# Substitutions in a minibinder against a putative phage-related DNA-binding protein

The target is a putative phage-related DNA-binding protein from Burkholderiaceae.

Target sequence: MLTIAPEVLPPAGLSRWAQLAPYLPVCKRTWMKLVEAGRAPQPQRLTQRTTVWRNEDIHAYLRSPASYRVEPTGVE

Starting binder sequence: MNSKSKRELLEEQARELAEAFYSIVAEVAPDLLDEMLETSKKNREDHRKNPGEYGGNAEFFIFVHEAVIERIERERS

Here is the predicted structure of the unmutated complex.
């Protein structure tokens, strides 16, 4: 239901936390807790030191965040 | 529905997103709601100071962060 204009965050591609942070009302610590709980998109490791999110996953998430679920890894 | 302005539609969408994030954080990490409030105040100011950096979306994200601030402060009054 919610639509985000794609020219700020491209509809496809990879984004690091610094690129996402202005659009999310949480700090990185809170965001990572949501990720661990399966309530936010799972990141990918691009390199040993680089964590990214797929832009298309972020757009899909932001359409309906409260209902967003992924299978948590090792959480229970 | 043609009677709603574009601004009113953006404000409605912003409130929906703010409520969703509030409910998620309140469920998953309620001890971090204070940080959420501070983050939203910072992001609101960032969008106000540098709207050109956010393309055409600065107004929408200002509405989102304002709605988050209002939602959290309402619980504390």
């Amino acid at each position: 239901m919610l639509t985000i204009a794609p020219e700020v965050l491209p509809p496809a591609g990879l984004s690091r936390w610094a690129q996402l942070a202005p659009y999310l009302p949480v700090c990185k610590r809170t965001w990572m807790k949501l990720v661990e709980a399966g309530r936010a998109p799972q990141p990918q490791r691009l390199t040993q030191r680089t964590t990214v999110w797929r832009n298309e996953d972020i757009h899909a998430y932001l359409r309906s965040p409260a209902s967003y679920r992924v299978e948590p890894t090792g959480v229970e | 529905m043609n009677s709603k302005s574009k601004r009113e539609l953006l404000e409605e969408q912003a409130r929906e997103l703010a409520e969703a994030f509030y409910s998620i954080v309140a469920e998953v990490a309620p001890d971090l709601l204070d940080e959420m409030l501070e983050t939203s105040k910072k992001n609101r100011e960032d969008h106000r100071k540098n709207p050109g950096e956010y393309g055409g979306n600065a107004e929408f994200f200002i509405f989102v962060h304002e709605a988050v601030i209002e939602r959290i402060e309402r619980e504390r009054s």

All structures and outcomes here come from computational predictions of the interface, not from measurements.

## Design 1: Leu32Gln/Phe61Leu

Binder loop residue Leu32 rests against target Thr30 and Lys33, and Phe61, in helix 3, against target Tyr23. What do a polar loop residue and a smaller hydrophobe do?

Prediction: The design scores level with the starting binder, which remains the parent sequence. Gln32 hydrogen-bonds to target Thr30 and Leu61 still reaches Tyr23, so each may adequately replace the old residue in this setting.

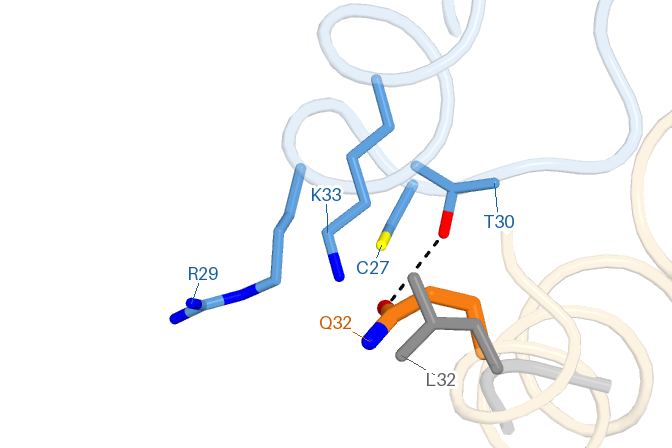
Leu32Gln, with the old side chain gray, the new one orange, and target residues including Thr30 and Lys33 blue. Throughout, dashed lines are the polar contacts of just the one model drawn; the discussion ignores those that don't recur across predictions.

## Design 2: Glu27Gln/Met36Phe

Glu27, in binder helix 1, forms a salt bridge with target Arg39; Met36, in helix 2, touches target Pro25 and Val26. How does removing the charge and adding a ring play out?

Prediction: The pair is expected to hurt and is not kept. Phe36 finds no new partners, and Gln27 holds Arg39 by a hydrogen bond alone, so lost charge pairing is a plausible cost.

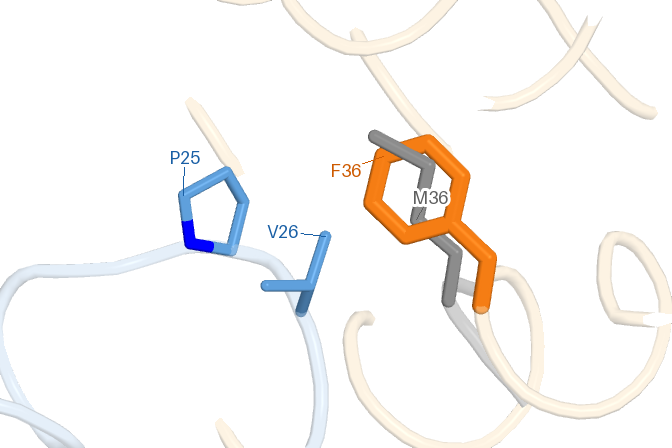
Met36Phe beside target Pro25 and Val26.

## Design 3: Tyr54Phe/Asn57Arg

In a binder loop, Tyr54 lies against target Pro22 and Tyr23, while Asn57 only grazes target Val8. What follows from dropping the hydroxyl and lengthening residue 57?

Prediction: Binding is more likely, by the model, and this becomes the parent sequence. Phe54 keeps the same partners. Arg57 hydrogen-bonds to the target backbone at Leu2 and Thr3 and touches Ala5, while binder Phe60 and Phe61 also reach Thr3. Engaging the target's N-terminus probably helps, though neither substitution is tested alone.

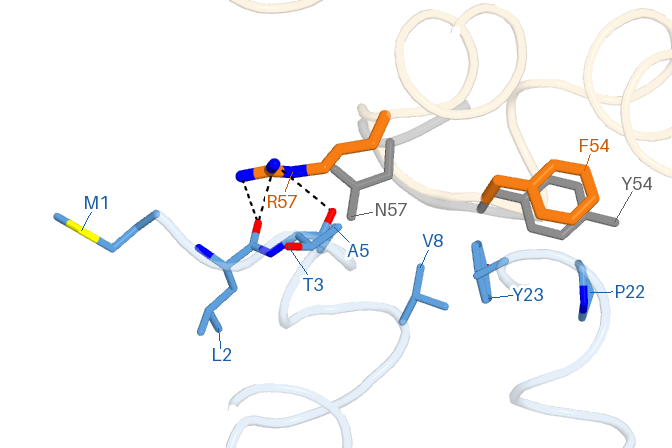
Tyr54Phe/Asn57Arg with target Leu2, Thr3, Ala5, Pro22 and Tyr23.

## Design 4: Ala20Ser/His65Phe

Binder Ala20, in helix 1, meets target Pro65 and Ala66. His65, in helix 3, touches target Pro25 and hydrogen-bonds to the Pro22 backbone. How do serine and a nonpolar ring compare?

Prediction: This design scores above the parent sequence and replaces it. Ser20 retains alanine's contacts. Phe65 gives up the hydrogen bond but covers target Tyr23, Leu24 and Pro25, suggesting that this largely hydrophobic stretch suits broad nonpolar contact.

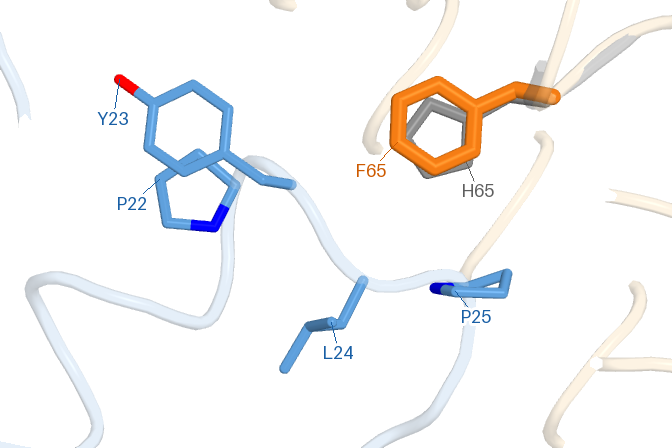
His65Phe with target Pro22 through Pro25.

## Design 5: Phe61Asp/Phe65Leu

In binder helix 3, Phe61 contacts target Thr3, Ile4 and Tyr23, and Phe65 spans target Tyr23 to Pro25. What happens when both rings are replaced?

Prediction: The design falls far below the parent sequence. Asp61 keeps only Tyr23, Leu65 keeps only Pro25, and binder Arg57 loses its bond to target Leu2. Reduced coverage and a charge amid nonpolar groups are likely causes.

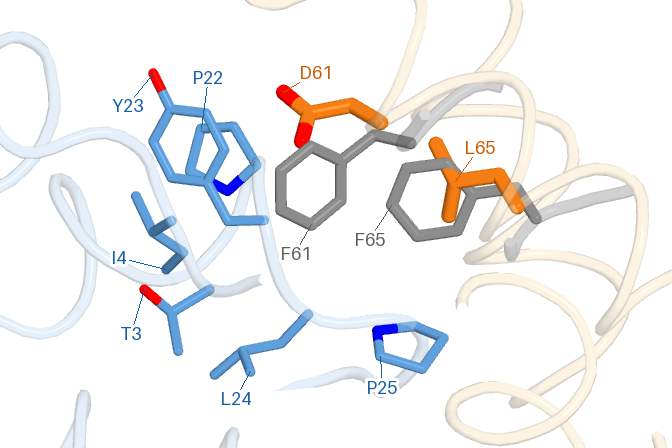
Phe61Asp/Phe65Leu with target Thr3, Ile4, Tyr23 and Pro25.

## Design 6: Leu17Phe/Met36Ala

Binder Leu17, in helix 1, touches target Pro65, and Met36 touches target Pro25 and Val26. What comes of enlarging one and shrinking the other?

Prediction: The model makes binding much less likely. Phe17 adds target Leu2, Pro25 and Leu62, but binder Phe21 loses target Leu24, Leu62 and Pro65, and Ala36 hardly reaches the surface. The new ring may displace its neighbor while alanine leaves a gap.

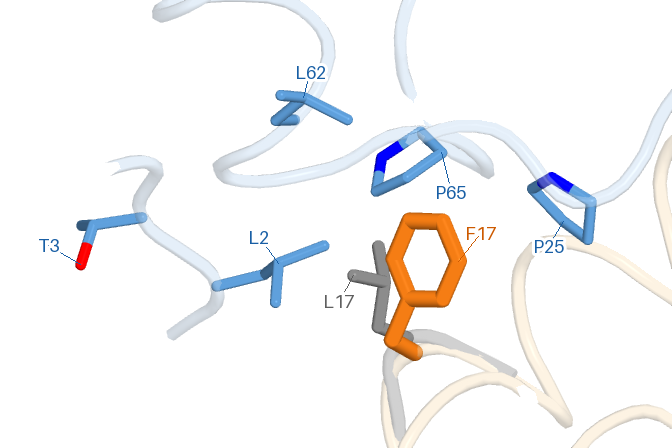
Leu17Phe among target Leu2, Pro25, Leu62 and Pro65.

## Design 7: Ser40Leu/Phe61Leu

Ser40, in binder helix 2, skims target Pro25; Phe61 lies on target Thr3, Ile4 and Tyr23. How does leucine fare at both?

Prediction: These substitutions are expected to hurt badly. Leu40 gains target Pro25 and Val26, but binder Met36 leaves Pro25, and Leu61 retains only Tyr23. Phe61Leu may cost more than in design 1 because the ring now has N-terminal contacts to lose.

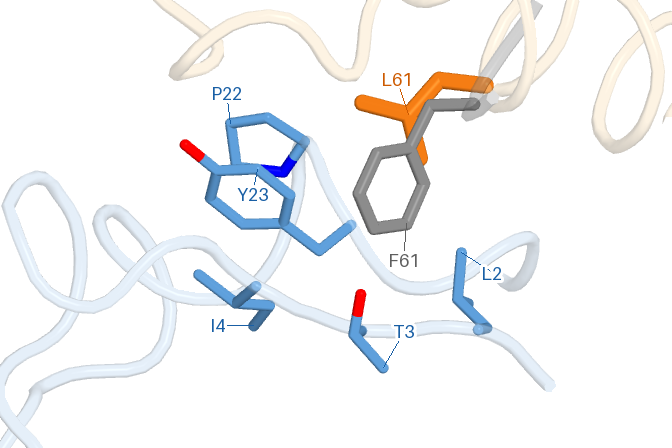
Phe61Leu near target Thr3, Ile4 and Tyr23.

## Design 8: Thr39Lys/Glu53Arg

Binder Thr39, in helix 2, sits against target Pro25 and Val26. Loop residue Glu53 makes marginal contact with target Val8 and Tyr23. What do two positive side chains do here?

Prediction: They are expected to help, and both enter the parent sequence. Lys39 keeps threonine's partners, adds target Cys27, and hydrogen-bonds to the target backbone at Ala21, Leu24 and Val26. Arg53 stays peripheral. Lysine's ammonium group plausibly suits a cluster of carbonyl oxygens, although Arg53 may also contribute.

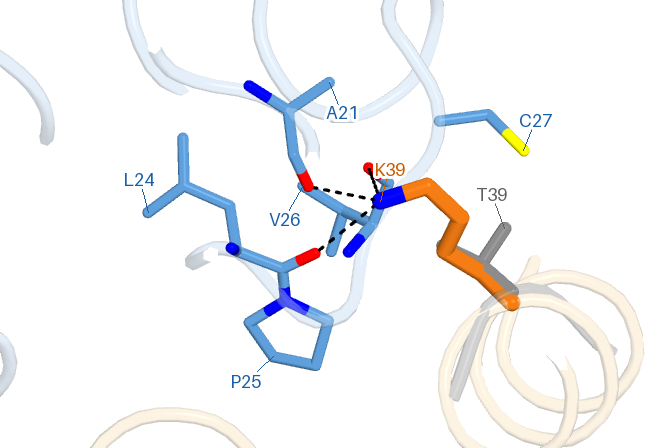
Thr39Lys with target Ala21 and Leu24 through Cys27.

## Design 9: Val25Ala/Arg57Leu

Val25, in binder helix 1, touches target Thr30. Arg57 touches target Met1 and Ala5 and bonds to the backbone of Leu2 and Thr3. What is the effect of shorter, nonpolar replacements?

Prediction: The result scores far below the parent sequence. Ala25 has no stable partner, and Leu57 shifts to target Ile4 and Val8. Leucine's side chain cannot donate hydrogen bonds, which probably explains part of the drop.

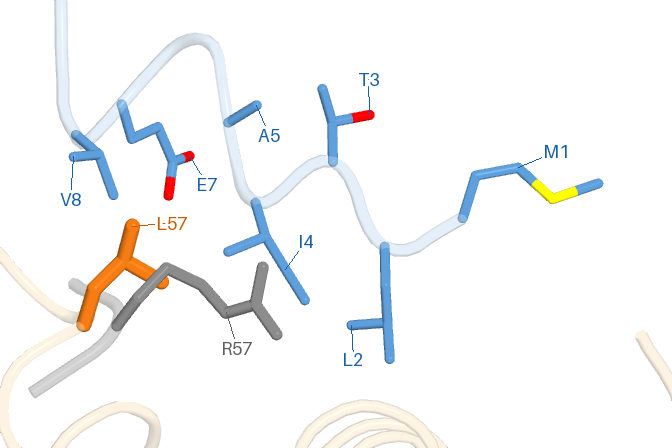
Arg57Leu with target Met1 through Ala5, Glu7 and Val8.

## Design 10: Val28Glu/Phe61Leu

Binder Val28, in helix 1, nestles against target Leu34 and Ala37, while Phe61 meets target Thr3, Ile4 and Tyr23. How does an added acid combine with a smaller hydrophobe?

Prediction: This binder is far less likely to bind, by the model. Glu28 forms a salt bridge with target Arg39 but leaves Ala37, and Leu61 loses Thr3 and Ile4. The new charge pair apparently cannot repay the lost packing.

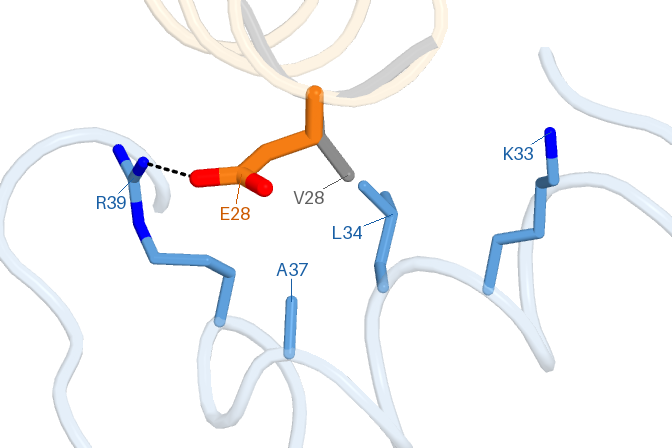
Val28Glu beside target Leu34, Ala37 and Arg39.

## Design 11: Phe54Leu/Phe65Tyr

Binder Phe54 covers target Pro22 and Tyr23, and Phe65 covers target Tyr23 and Pro25. What if one ring goes and the other gains a hydroxyl?

Prediction: Together they are expected to hurt greatly. Leu54 loses Pro22. Tyr65 hydrogen-bonds to the Pro22 backbone but leaves Tyr23, while binder Lys39 and Asn43 lose bonds to target Leu24 and Pro22, respectively. Like histidine earlier, tyrosine may make its bond at the expense of packing.

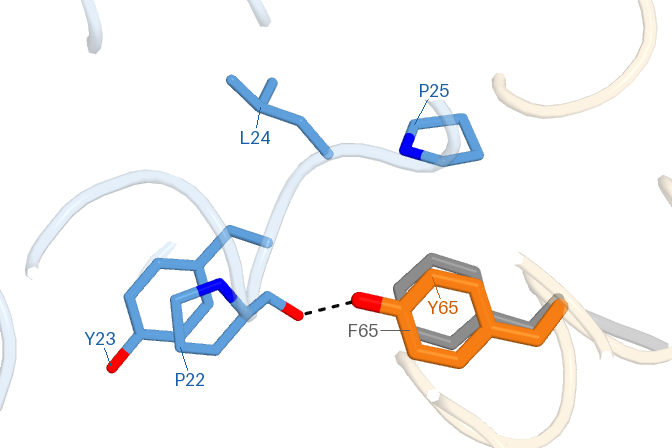
Phe65Tyr with target Pro22 through Pro25.

## Design 12: Glu35Met/Arg57Leu

Glu35, in binder helix 2, pairs with target Arg29, hydrogen-bonds to Thr30 and touches Cys27. Arg57 holds the target's N-terminal backbone. How do hydrophobic residues compare with these charged ones?

Prediction: They score far below the parent sequence. Met35 keeps only Cys27, and Leu57 rests on target Ile4 and Ala5. Both lose their polar interactions, and nonpolar contact seems a poor substitute.

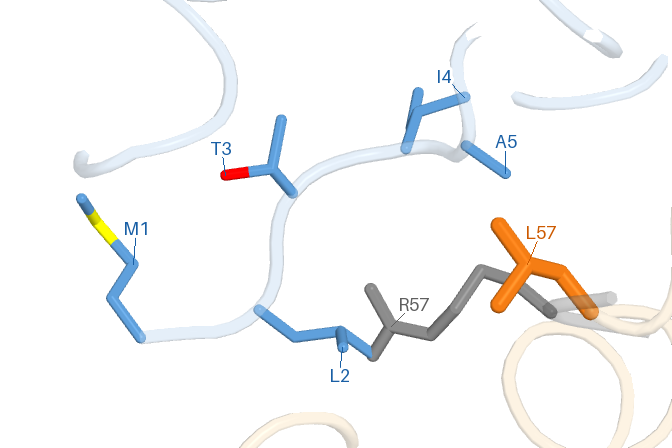
Arg57Leu with target Met1 through Ala5.

## Design 13: Ser20Ala/Lys39His

Binder Ser20 touches target Pro65 and Ala66, and Lys39 bonds to the target backbone at Ala21, Leu24 and Val26. What does restoring alanine and introducing histidine do?

Prediction: By the model, binding becomes less likely. His39 preserves those backbone bonds, but Ala20 and binder Phe21 both lose target Pro65. The cause could be thinner packing or histidine's usual lack of a full positive charge.

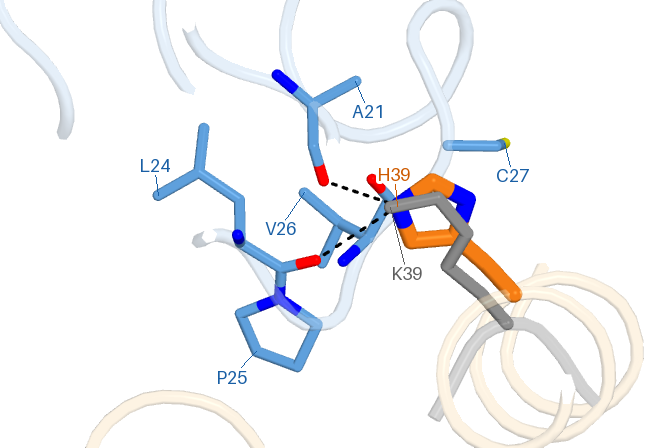
Lys39His with target Ala21 and Leu24 through Cys27.

## Design 14: Ala29Leu/Phe61Met

Binder loop residue Ala29 brushes target Lys33; Phe61 contacts target Thr3, Ile4 and Tyr23. How do a bulkier loop residue and a flexible replacement for the ring perform?

Prediction: The design lands far below the parent sequence. Leu29 reaches target Lys33 and Leu34, but binder Ile24, Val25 and Val28 lose contacts, perhaps through crowding. Met61 touches only Tyr23, suggesting that hydrophobicity alone cannot replace the ring.

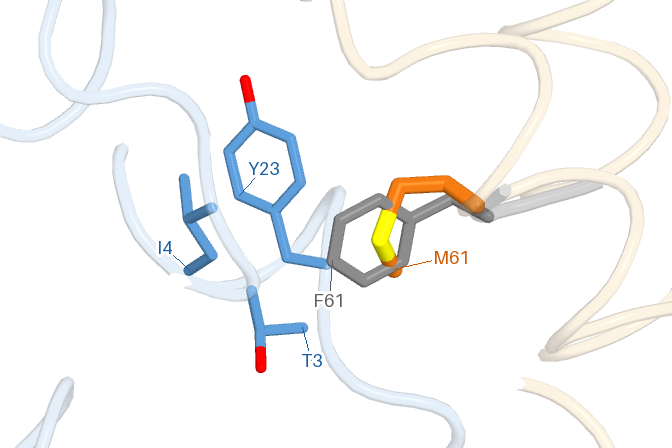
Phe61Met near target Thr3, Ile4 and Tyr23.

## Design 15: Lys39Tyr/Phe65Ala

Binder Lys39 hydrogen-bonds to target Ala21, Leu24 and Val26, while Phe65 lies over target Tyr23 and Pro25. What happens when the first gains a ring and the second loses one?

Prediction: The exchange is expected to hurt severely. Tyr39 touches target Pro25 through Cys27 without the backbone bonds, and Ala65 makes no lasting contact. Both probably loosen the hold on the same target segment.

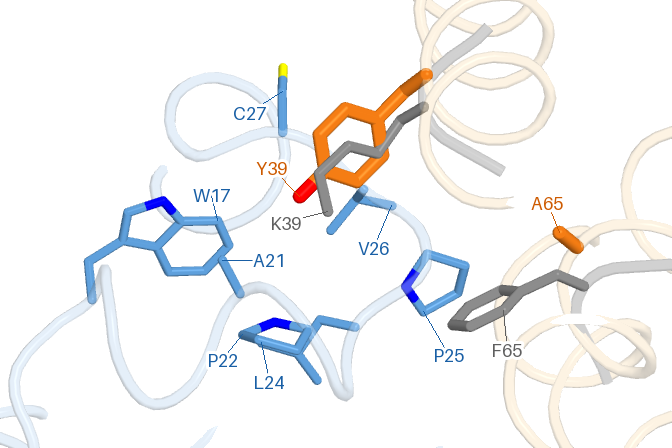
Lys39Tyr/Phe65Ala with target Ala21, Pro22 and Leu24 through Cys27.

## Design 16: Glu35Asp/His47Ile

In binder helix 2, Glu35 engages target Cys27, Arg29 and Thr30, and His47 touches target Pro22. What do a shorter acid and a branched hydrophobe bring?

Prediction: This pair scores below the parent sequence. Asp35 keeps only the Arg29 salt bridge, Ile47 has no consistent partner, and binder Lys39 and Asn43 lose some backbone bonding. Shorter reach may be the problem at both positions.

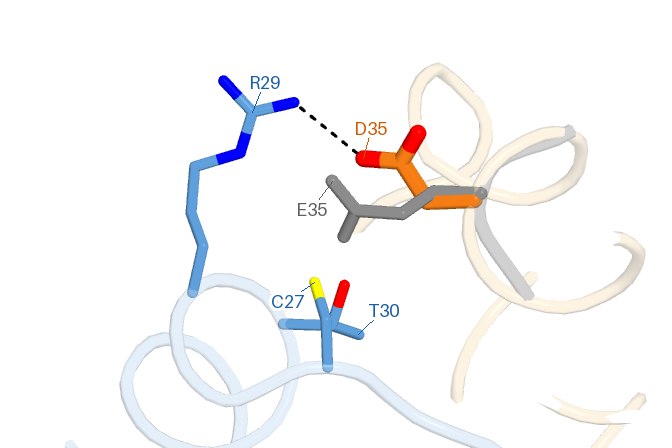
Glu35Asp beside target Cys27, Arg29 and Thr30.

## Design 17: Val28Ile/Phe54Lys

Binder Val28 meets target Leu34 and Ala37, and Phe54 meets target Pro22 and Tyr23. How does the design respond to an extra carbon in helix 1 and a charge in the loop?

Prediction: It is much less likely to bind, by the model. Ile28 keeps valine's partners, whereas Lys54 only grazes target Val8 and Tyr23. Losing ring-against-ring packing is a likely contributor.

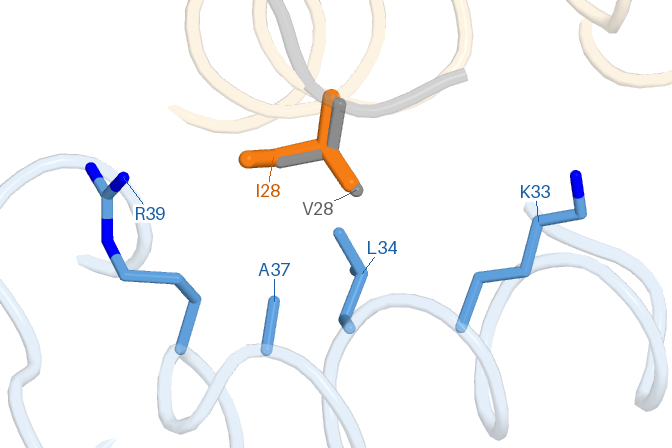
Val28Ile with target Lys33, Leu34, Ala37 and Arg39.

## Design 18: Leu17Trp/Arg53Glu

Binder Leu17 rests on target Pro65, and Arg53 scarcely reaches target Val8 and Tyr23. What results from a large ring and a return to glutamate?

Prediction: The combination scores far below the parent sequence. Trp17 touches target Pro25, Leu62 and Pro65 and bonds to the Leu62 backbone; Glu53 stays peripheral. Binder Gly56 and Arg57 lose hydrogen bonds to target Glu7 and Thr3, which may matter, but the substituted residues' own contacts do not explain the drop.

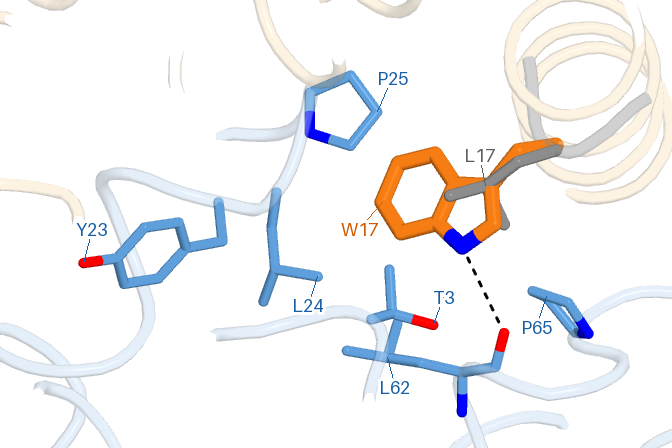
Leu17Trp among target Pro25, Leu62 and Pro65.

## Design 19: Leu17Trp/Phe61Leu

Binder Leu17 touches target Pro65, and Phe61 touches target Thr3, Ile4 and Tyr23. What does moving aromatic bulk from helix 3 to helix 1 do?

Prediction: It is expected to hurt considerably. Trp17 contacts and hydrogen-bonds to target Leu62, which binder Phe21 loses, and Leu61 keeps only Tyr23. Competition within helix 1 may compound the lost N-terminal packing.

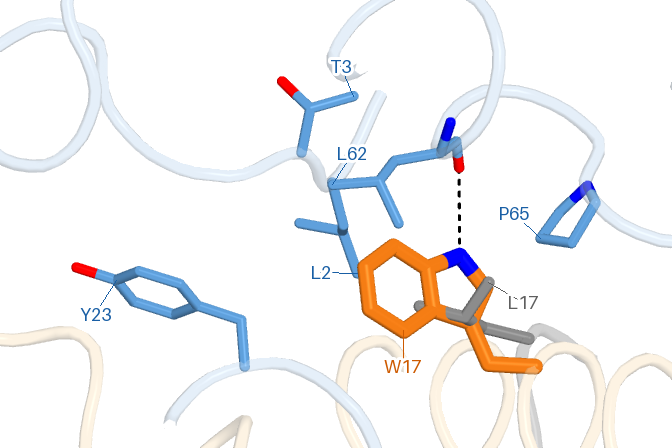
Leu17Trp near target Leu2, Leu62 and Pro65.

## What this target wants from a binder

Design 8 is the best overall, carrying Ala20Ser/Thr39Lys/Glu53Arg/Tyr54Phe/Asn57Arg/His65Phe. It scores far above the starting binder, and its interface is predicted with confidence.

Final sequence: MNSKSKRELLEEQARELAESFYSIVAEVAPDLLDEMLEKSKKNREDHRKNPGRFGGRAEFFIFVFEAVIERIERERS

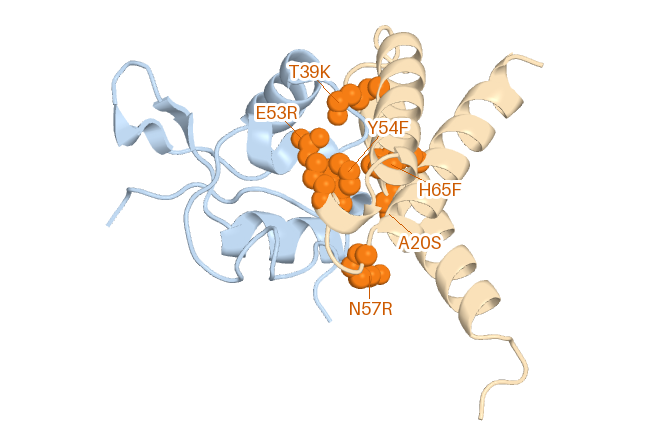
The final complex, with the target pale blue, the binder pale orange, and side chains that differ from the start as orange spheres.

The predictions favor phenylalanine at binder positions 54, 61 and 65, together covering target Pro22, Tyr23 and Pro25 and reaching Thr3 and Ile4. They also favor side chains that donate hydrogen bonds to the target backbone: binder Lys39 and Asn43 along target Ala21 to Val26, and binder Arg57 at target Leu2 and Thr3.

In binder helix 1, the favored design keeps a nonpolar face of Leu17, Phe21, Ile24, Val25 and Val28, with a small residue at 20. Binder Met36 adds packing on target Pro25, and the binder's glutamates at 27 and 35 pair with target Arg39 and Arg29.

Because substitutions come in pairs, each positional preference is an inference. With that caution, the predictions disfavor aromatic bulk at binder position 17, leucine at 57, a polar ring at 65, and removal of the rings at 54, 61 or 65, even when new contacts appear elsewhere.